User: The target is the bacterial flavin prenyltransferase UbiX.

Target sequence: MRIIVGVTGATGVEMSYYLMQALKSIEGCKIHLVLSSGAKATWELESEIPMEKLLALADVVHDERNMAASISSGSFVTEGMIVMPCSMKSLAGIAAGYADTLIIRAADVCLKEGRKVVLVPREMPLNRIHLRNMKEAADAGCTIIPPVLTFYNGPKTIGDQINHIVGKILAQFGISYDKFVPWKGKEEIQDE

Starting nanobody: QVQLVESGGGMVQPGGSLRLSCAASGFISEHTRLSWVRRAPGKGPEWVSTIRVDNGKISYADSVKGRFTISRDNAKNTLYLQMNSLKPEDTALYYCATYLITPTTVTQHWGQGTQVTVSS

Folding the sequences together gives this model.
Amino acid sequence: MRIIVGVTGATGVEMSYYLMQALKSIEGCKIHLVLSSGAKATWELESEIPMEKLLALADVVHDERNMAASISSGSFVTEGMIVMPCSMKSLAGIAAGYADTLIIRAADVCLKEGRKVVLVPREMPLNRIHLRNMKEAADAGCTIIPPVLTFYNGPKTIGDQINHIVGKILAQFGISYDKFVPWKGKEEIQDE
Amino acid sequence: QVQLVESGGGMVQPGGSLRLSCAASGFISEHTRLSWVRRAPGKGPEWVSTIRVDNGKISYADSVKGRFTISRDNAKNTLYLQMNSLKPEDTALYYCATYLITPTTVTQHWGQGTQVTVSS
């Protein structure tokens, strides 16, 4: 199976490393990675992880300006795309179908081929334009998963929070994730 | 444009040492990061270590810290990996890699790899 991972310029670019590790643990999963220029800049500001550690996890690394890449064509079969984090700029481009970069083009291809597109937008506060663009992306067929905190699973670290978000993302592709602790329902809480 | 040839692999007992070399030909820019990446049997690639051309900054994977040392001979355009206290889990095909990372470009080149086998 092939999954496209887009990384754009929003805080929390390190979340993409957790996603890539989770995908790499899946036997037979081929990862196609694209980083925007904003993602590279944000990585240098925020992360102590060397970028090449992220890059080495990918089977293919695409240049965001290469509009002739395999992932720009619908005949190149993939399971879909994850954009994590998804900047508000990239969200707007996807919502509008304005594919001037490879990340937006790959999302556009996935949508027209009926493949899953999961967007992980990171922005707060949200203005009315951001909200409108999120609705338009969802109407176009994207799944919107903001990186919100979860507490019912007993997280101890930031890594636990990120792994929960990754688990939610992988669930969209029907993939189980060992580090994801699902909600067990009130029955288990009430059985005392 | 860059050609990378690894050497120095072989068979060694646990606790032993090996020194890998990577001869680089072609242009290496200030934006280049010189890395070692390994692939164990049946596993995906694992980043091992990097030295940056622009500032000399060195980084290691947690699994090799204190045991492996990356170095570079600028005059010979050669990258080295000194591997000490080798363990069976270090058995892998070791690649020399270059990463060109600029605001607008990310490209990578890998060599053919050199086999390291750690067994009794």
């Amino acid at each position: 199976m092939r999954i496209i991972v887009g990384v754009t310029g929003a805080t929390g670019v390190e979340m993409s490393y957790y996603l890539m590790q989770a995908l790499k643990s899946i036997e037979g999963c081929k990862i196609h990675l694209v980083l925007s220029s904003g993602a590279k800049a944000t990585w240098e500001l925020e992360s102590e992880i060397p970028m090449e550690k992220l890059l080495a996890l990918a089977d293919v690394v695409h240049d965001e300006r290469n509009m002739a890449a395999s992932i720009s064509s619908g005949s190149f079969v993939t399971e879909g795309m994850i954009v994590m984090p998804c900047s508000m700029k990239s969200l707007a481009g996807i919502a509008a179908g304005y594919a001037d970069t490879l990340i937006i083009r790959a999302a556009d291809v996935c949508l027209k081929e009926g493949r899953k597109v999961v967007l992980v937008p990171r922005e707060m506060p949200l203005n009315r334009i951001h909200l409108r663009n999120m609705k338009e992306a969802a109407d176009a067929g994207c799944t919107i998963i903001p990186p919100v905190l979860t507490f019912y699973n007993g997280p101890k670290t930031i890594g636990d929070q990120i792994n929960h978000i990754v688990g939610k993302i992988l669930a969209q592709f029907g993939i189980s994730y060992d580090k994801f602790v699902p909600w067990k329902g009130k029955e288990e809480i009430q059985d005392e | 444009q860059v050609q990378l040839v690894e050497s120095g692999g072989g068979m060694v007992q646990p606790g032993g040492s090996l020194r890998l070399s990577c001869a680089a030909s072609g242009f290496i820019s200030e934006h280049t990061r010189l890395s070692w990446v390994r692939r164990a049997p049946g596993k995906g690639p694992e980043w091992v270590s990097t030295i940056r051309v622009d500032n000399g900054k060195i980084s290691y994977a947690d699994s090799v810290k204190g045991r492996f040392t990356i170095s570079r001979d600028n005059a010979k355009n050669t990258l080295y990996l000194q591997m000490n206290s080798l363990k069976p889990e270090d058995t892998a095909l070791y690649y020399c890699a270059t990463y060109l990372i600029t605001p607008t470009t990310v490209t990578q080149h890998w060599g053919q790899g050199t086999q390291v086998t750690v067994s009794s």

Advisor: Every structure and binding outcome discussed here is a computational prediction, not a measurement.

User: With each chain numbered sequentially, what does p.Ile28Leu/p.Thr105Ser do to the nanobody in the first round?

Advisor: It scores about level with the start, which remains the template, the design that edits build on. Position 28 in CDR1 makes no lasting contact, and at 105 in CDR3 either small hydroxyl residue only grazes target Lys40 and Asp63.

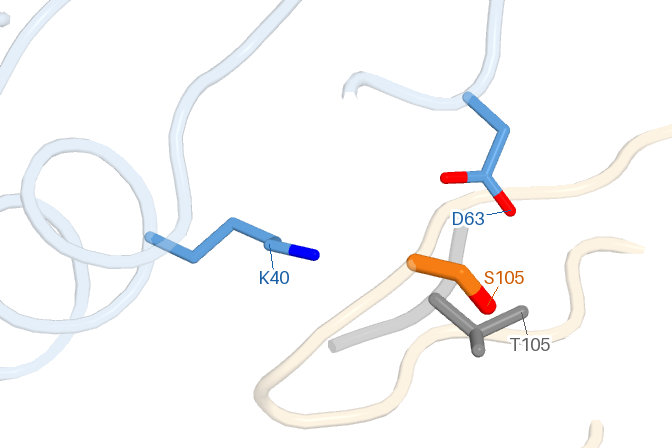
The p.Thr105Ser edit near target Lys40 and Asp63, with the old side chain gray, the new one orange and target residues blue. Throughout, dashed lines are the polar contacts of just the one model drawn; some don't hold up in repeat predictions, and the text doesn't count them.

User: What about p.Tyr99Phe?

Advisor: It is a predicted gain and becomes the template. Either ring at this CDR3 position rests against target Glu52 and Leu55. The contacts don't explain the gain, though shedding the hydroxyl may make the ring easier to bury beside the leucine.

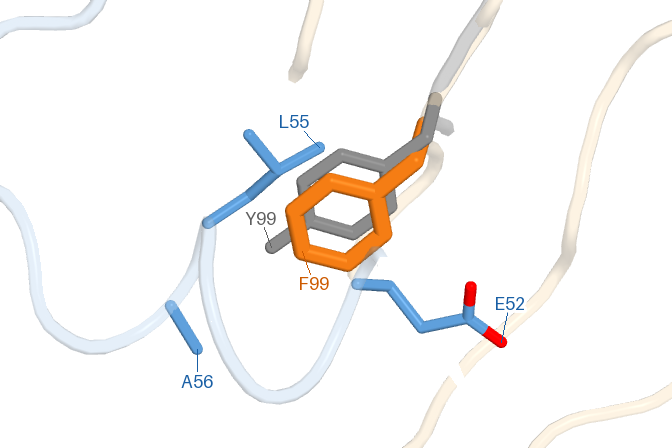
The p.Tyr99Phe edit with target Glu52, Leu55 and Ala56.

User: How does p.Asp54Arg/p.Gln108Asn fare?

Advisor: It scores above the template, and both edits carry forward. In CDR3, Gln108 only brushes target Val61, whereas the shorter Asn108 hydrogen-bonds to the backbone of target Ala58 and Val61 and lies against Val60 and Val61. Binder Arg33 and Arg52 lose their salt bridges to target Glu44. Position 54 in CDR2 stays off the interface, so the asparagine is the likelier cause, though this round doesn't isolate it.

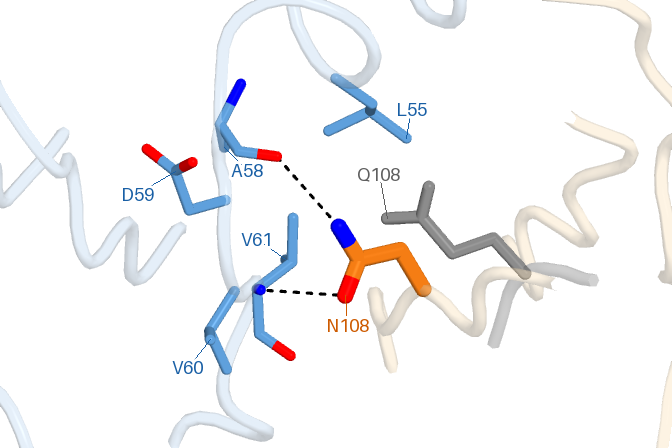
The p.Gln108Asn edit beside target Ala58, Val60 and Val61.

User: And p.Arg33Tyr/p.Asn108Met?

Advisor: That is a large predicted loss. In the template, Arg33 in CDR1 forms a salt bridge with target Glu52, and binder Asn108 bonds to the target backbone. Tyrosine lacks the charge and methionine the amide, but the variant cannot be placed reliably, so its contacts are unknown.

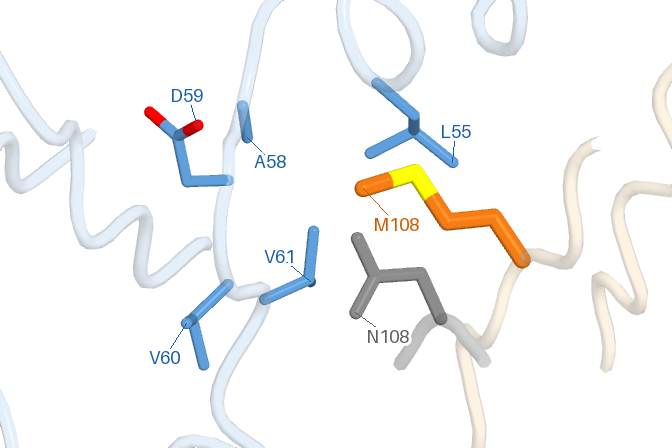
The p.Asn108Met edit with target Ala58, Val60 and Val61.

User: What happens with p.Pro103Trp?

Advisor: It scores far below the template. Pro103 in CDR3 skims target Ser37 and Lys40, while tryptophan leans on Ala41. Binder Arg39 gains a salt bridge to target Asp59, but binder Asn108 loses its bond to target Ala58. Replacing a rigid proline with a bulky ring may shift the loop.

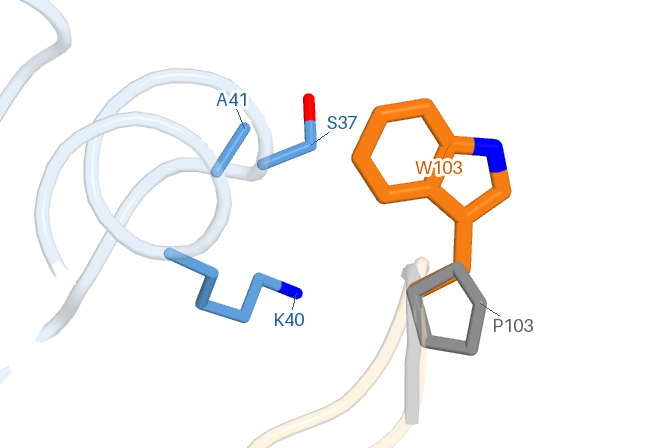
The p.Pro103Trp edit near target Ser37, Lys40 and Ala41.

User: How about p.Ile28Leu/p.Asn108Glu?

Advisor: The pair is computed to be unfavorable. Binder position 28 again stays off the interface, while Glu108 loses the backbone hydrogen bonds and only grazes target Leu55 and Val61. A carboxylate cannot donate a hydrogen bond to a backbone carbonyl, which plausibly contributes.

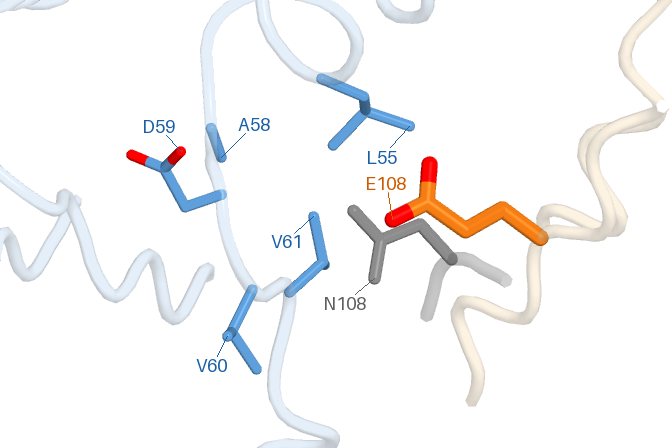
The p.Asn108Glu edit with target Leu55, Ala58 and Val61.

User: What does p.Phe99Tyr/p.Val106Ile give?

Advisor: A large predicted loss. Binder Tyr99 lacks the phenylalanine's contact with target Ala56. In CDR3, Val106 touches target Lys40 and Leu55, and isoleucine adds Leu35, while binder Asn108 loses its bond to target Ala58. Restoring the hydroxyl undoes an earlier gain, and the larger residue may displace the loop, so either could contribute.

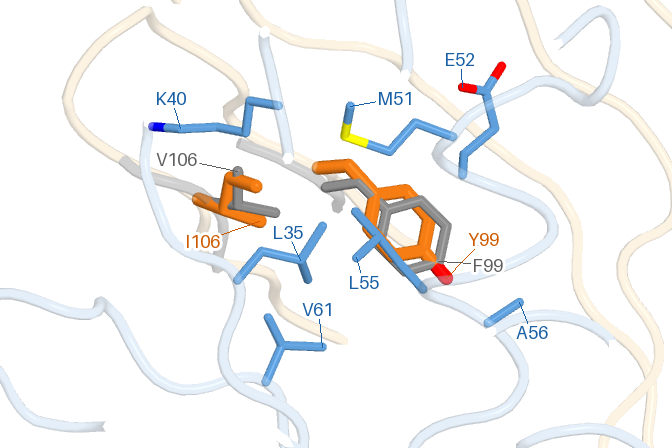
The p.Phe99Tyr/p.Val106Ile edits among target Leu35, Lys40, Glu52, Leu55 and Ala56.

User: And p.Lys57Glu/p.Ile58Lys?

Advisor: This pair is computed to be favorable and joins the template. Neither CDR2 position holds a contact with the target before or after. The edits rearrange surface charge, but the contacts don't explain the result.

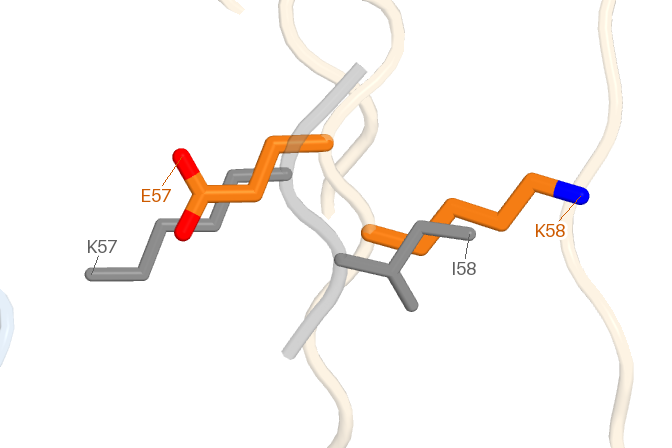
The p.Lys57Glu/p.Ile58Lys edits, with no target residue near enough to draw.

User: Where does p.Thr50Tyr/p.Val106Glu land?

Advisor: It scores far below the template. There, Thr50 in CDR2 sits against target Glu52, and binder Val106 against target Leu55 and Val61. The variant has no trustworthy placement, so crowding by tyrosine and burial of a charge among nonpolar residues are only possible reasons.

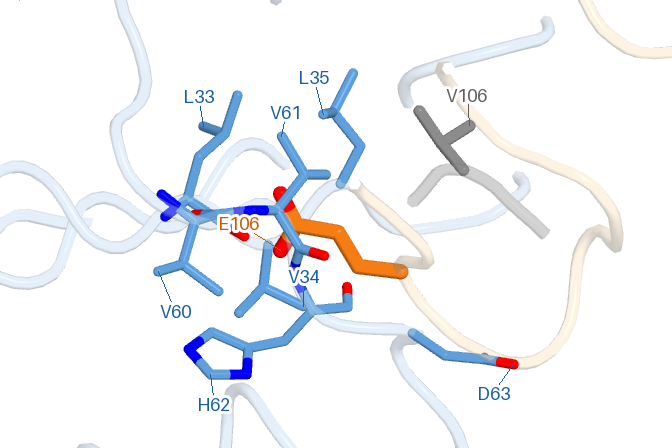
The p.Val106Glu edit, laid onto the template's pose, near target Leu35, Val61 and Asp63.

User: What about p.Thr102Tyr/p.Val106Ser?

Advisor: It is computed to be strongly unfavorable. Position 102 in CDR3 goes from grazing target Lys40 to a backbone hydrogen bond with it. Binder Ser106 also bonds to that lysine but gives up target Leu55 and Val61, and binder Asn108 loses its bond to target Ala58. The new polar contacts apparently don't repay those losses.

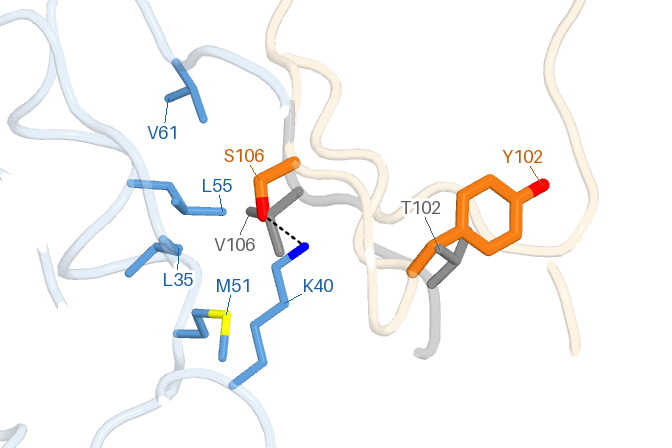
The p.Thr102Tyr/p.Val106Ser edits with target Lys40, Leu55 and Val61.

User: How does p.Val106Trp do?

Advisor: It brings a large predicted loss. Tryptophan keeps target Leu55 and reaches Leu35, Lys40, Trp43 and Met51, but leaves Val61, while binder Ile101 loses target Lys40. The ring touches more of the target, yet is probably too bulky for the loop to sit as before.

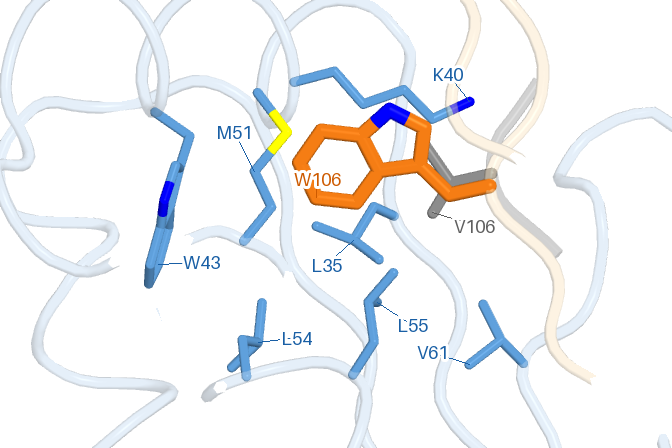
The p.Val106Trp edit among target Leu35, Lys40, Trp43, Met51 and Leu55.

User: And p.Arg33Gly/p.Val106Ile?

Advisor: This variant scores far below the template. Glycine removes the salt bridge from position 33 to target Glu52, although binder Arg52 takes up that partner. Binder Ile106 keeps target Leu55 and Val61 and adds Leu35 and Lys40, while binder Thr105 loses its hydrogen bond to target Arg65. The missing arginine and the added bulk can't be separated here.

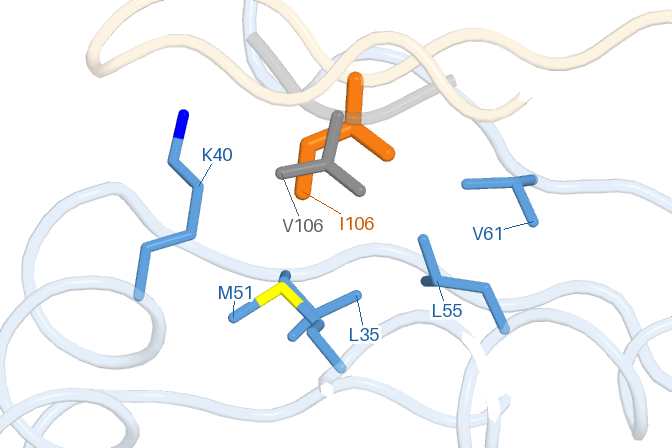
The p.Val106Ile edit with target Leu35, Lys40, Leu55 and Val61.

User: What comes of p.Asn108Ser?

Advisor: A predicted loss. Serine still touches target Val61 and bonds to its backbone, but no longer reaches Ala58 or Val60. Framework Trp110 also loses its bond to the backbone of target Asp59. A short hydroxyl seems to do only part of the amide's job.

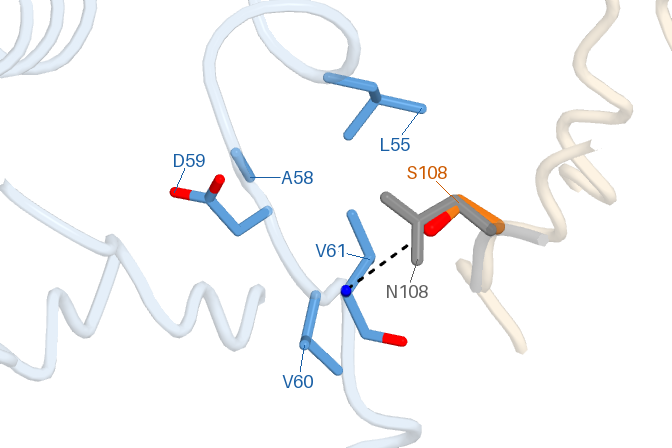
The p.Asn108Ser edit beside target Ala58, Asp59, Val60 and Val61.

User: How is the round with p.Val106Leu?

Advisor: The edit is computed to be strongly unfavorable. Leucine retains target Leu55 and Val61 and adds Leu35. Despite some new contacts elsewhere, binder Phe99, Thr105 and Thr107 lose target Ala56, Arg65 and Asp63, respectively. This single edit suggests that even one extra carbon here unsettles CDR3.

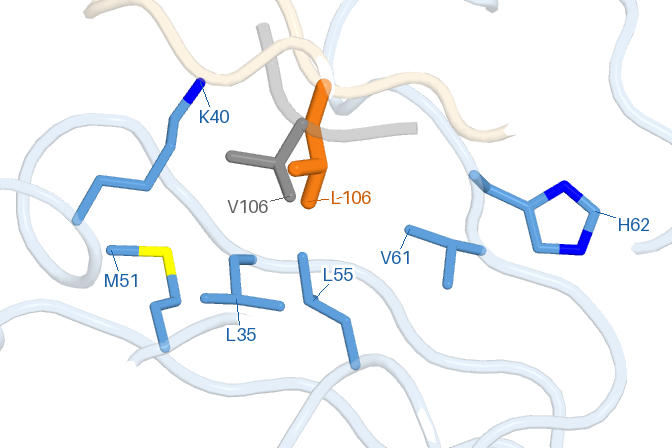
The p.Val106Leu edit with target Leu35, Leu55 and Val61.

User: What about p.Thr107Asn/p.Asn108Ser?

Advisor: The predicted loss is large. Binder Thr107 rests on target Asp63, a contact that asparagine doesn't sustain, and binder Ser108 now only brushes target Val61. Since the serine alone costs less, the change at 107 probably adds to the loss.

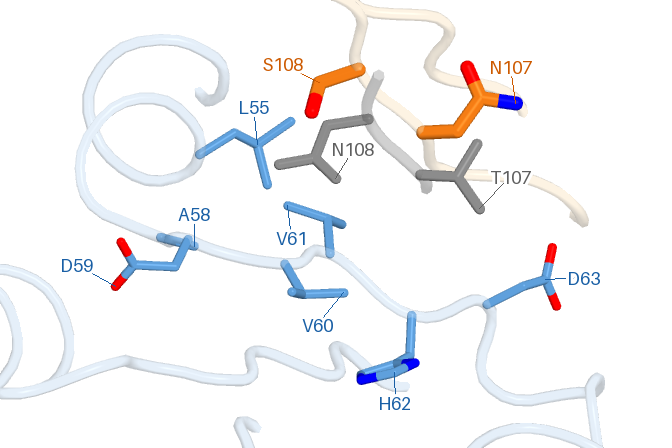
The p.Thr107Asn/p.Asn108Ser edits near target Ala58, Val61 and Asp63.

User: And p.Thr102Tyr by itself?

Advisor: It scores below the template. Either residue merely skims target Lys40, and framework Pro45 loses target Leu57, so the contacts explain little. The loss is smaller than with p.Val106Ser included, suggesting that the serine carries its own cost.

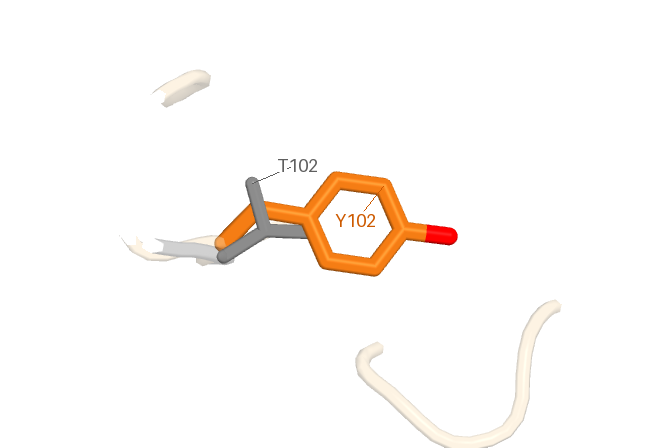
The p.Thr102Tyr edit, with no target residue close enough to show.

User: How does p.Thr105Ser/p.Asn108Met compare?

Advisor: It is computed to be unfavorable. Binder Ser105 lacks the threonine's hydrogen bond to target Arg65, and binder Met108 touches target Val61 without bonding to the backbone. Because p.Thr105Ser is part of a neutral pair in the first round, methionine is the likelier cause, though the template has since changed.

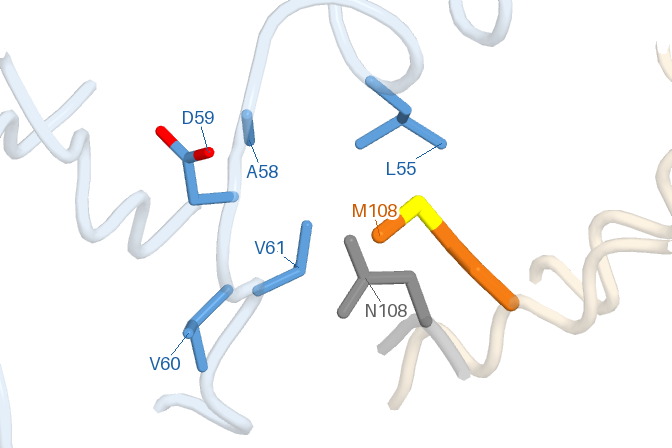
The p.Asn108Met edit near target Ala58, Val60 and Val61.

User: What does p.Val53Lys/p.Asn108Gln do?

Advisor: It scores far below the template. Position 53 in CDR2 has no lasting target contact either way. Binder Gln108 keeps an amide but loses the backbone bonds and scarcely reaches target Val61. Its extra methylene probably misplaces the amide, although the lysine may also contribute.

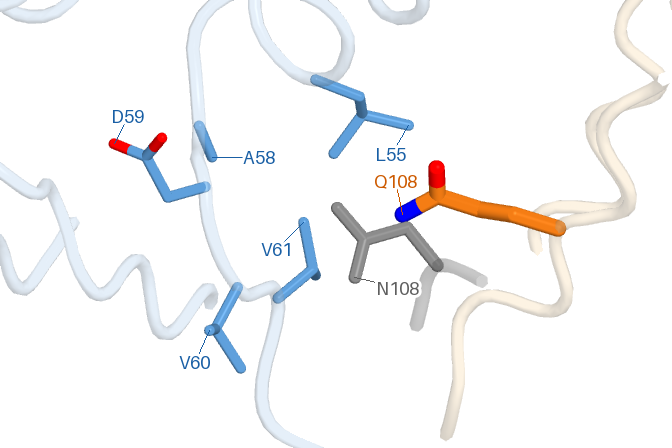
The p.Asn108Gln edit with target Ala58, Val60 and Val61.

User: Which design is best overall?

Advisor: The template carrying p.Asp54Arg/p.Lys57Glu/p.Ile58Lys/p.Tyr99Phe/p.Gln108Asn. It scores far above the start, and its interface is predicted with confidence.

Final sequence: QVQLVESGGGMVQPGGSLRLSCAASGFISEHTRLSWVRRAPGKGPEWVSTIRVRNGEKSYADSVKGRFTISRDNAKNTLYLQMNSLKPEDTALYYCATFLITPTTVTNHWGQGTQVTVSS

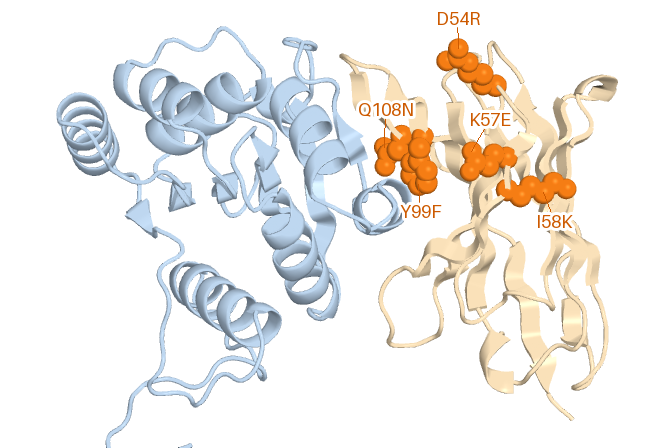
The whole final complex, with the target pale blue, the binder pale orange and side chains that differ from the start as orange spheres.

User: What does this target want from a binder?

Advisor: The predictions favor a closely fitted nonpolar surface over the target helix bearing Leu55 and Ala56. Binder Phe99, Ile101 and Val106 supply it, helped by framework Val37, Pro45 and Trp110. Phenylalanine is preferred to tyrosine at 99, and valine at 106, where every replacement tried, alone or paired, comes with a large predicted loss.

Around that patch, they favor binder Asn108, whose short amide meets the backbone of target Ala58 and Val61. They also support keeping binder Arg33 opposite target Glu52 and binder Thr107 against target Asp63, though that evidence comes from paired edits. The retained CDR2 edits have no clear structural explanation.

On the binder, the predictions argue against aromatic bulk at 102 or 103, larger or polar residues at 106, and longer or shorter side chains at 108. Added contacts that disturb the fit of CDR3 are not expected to strengthen binding.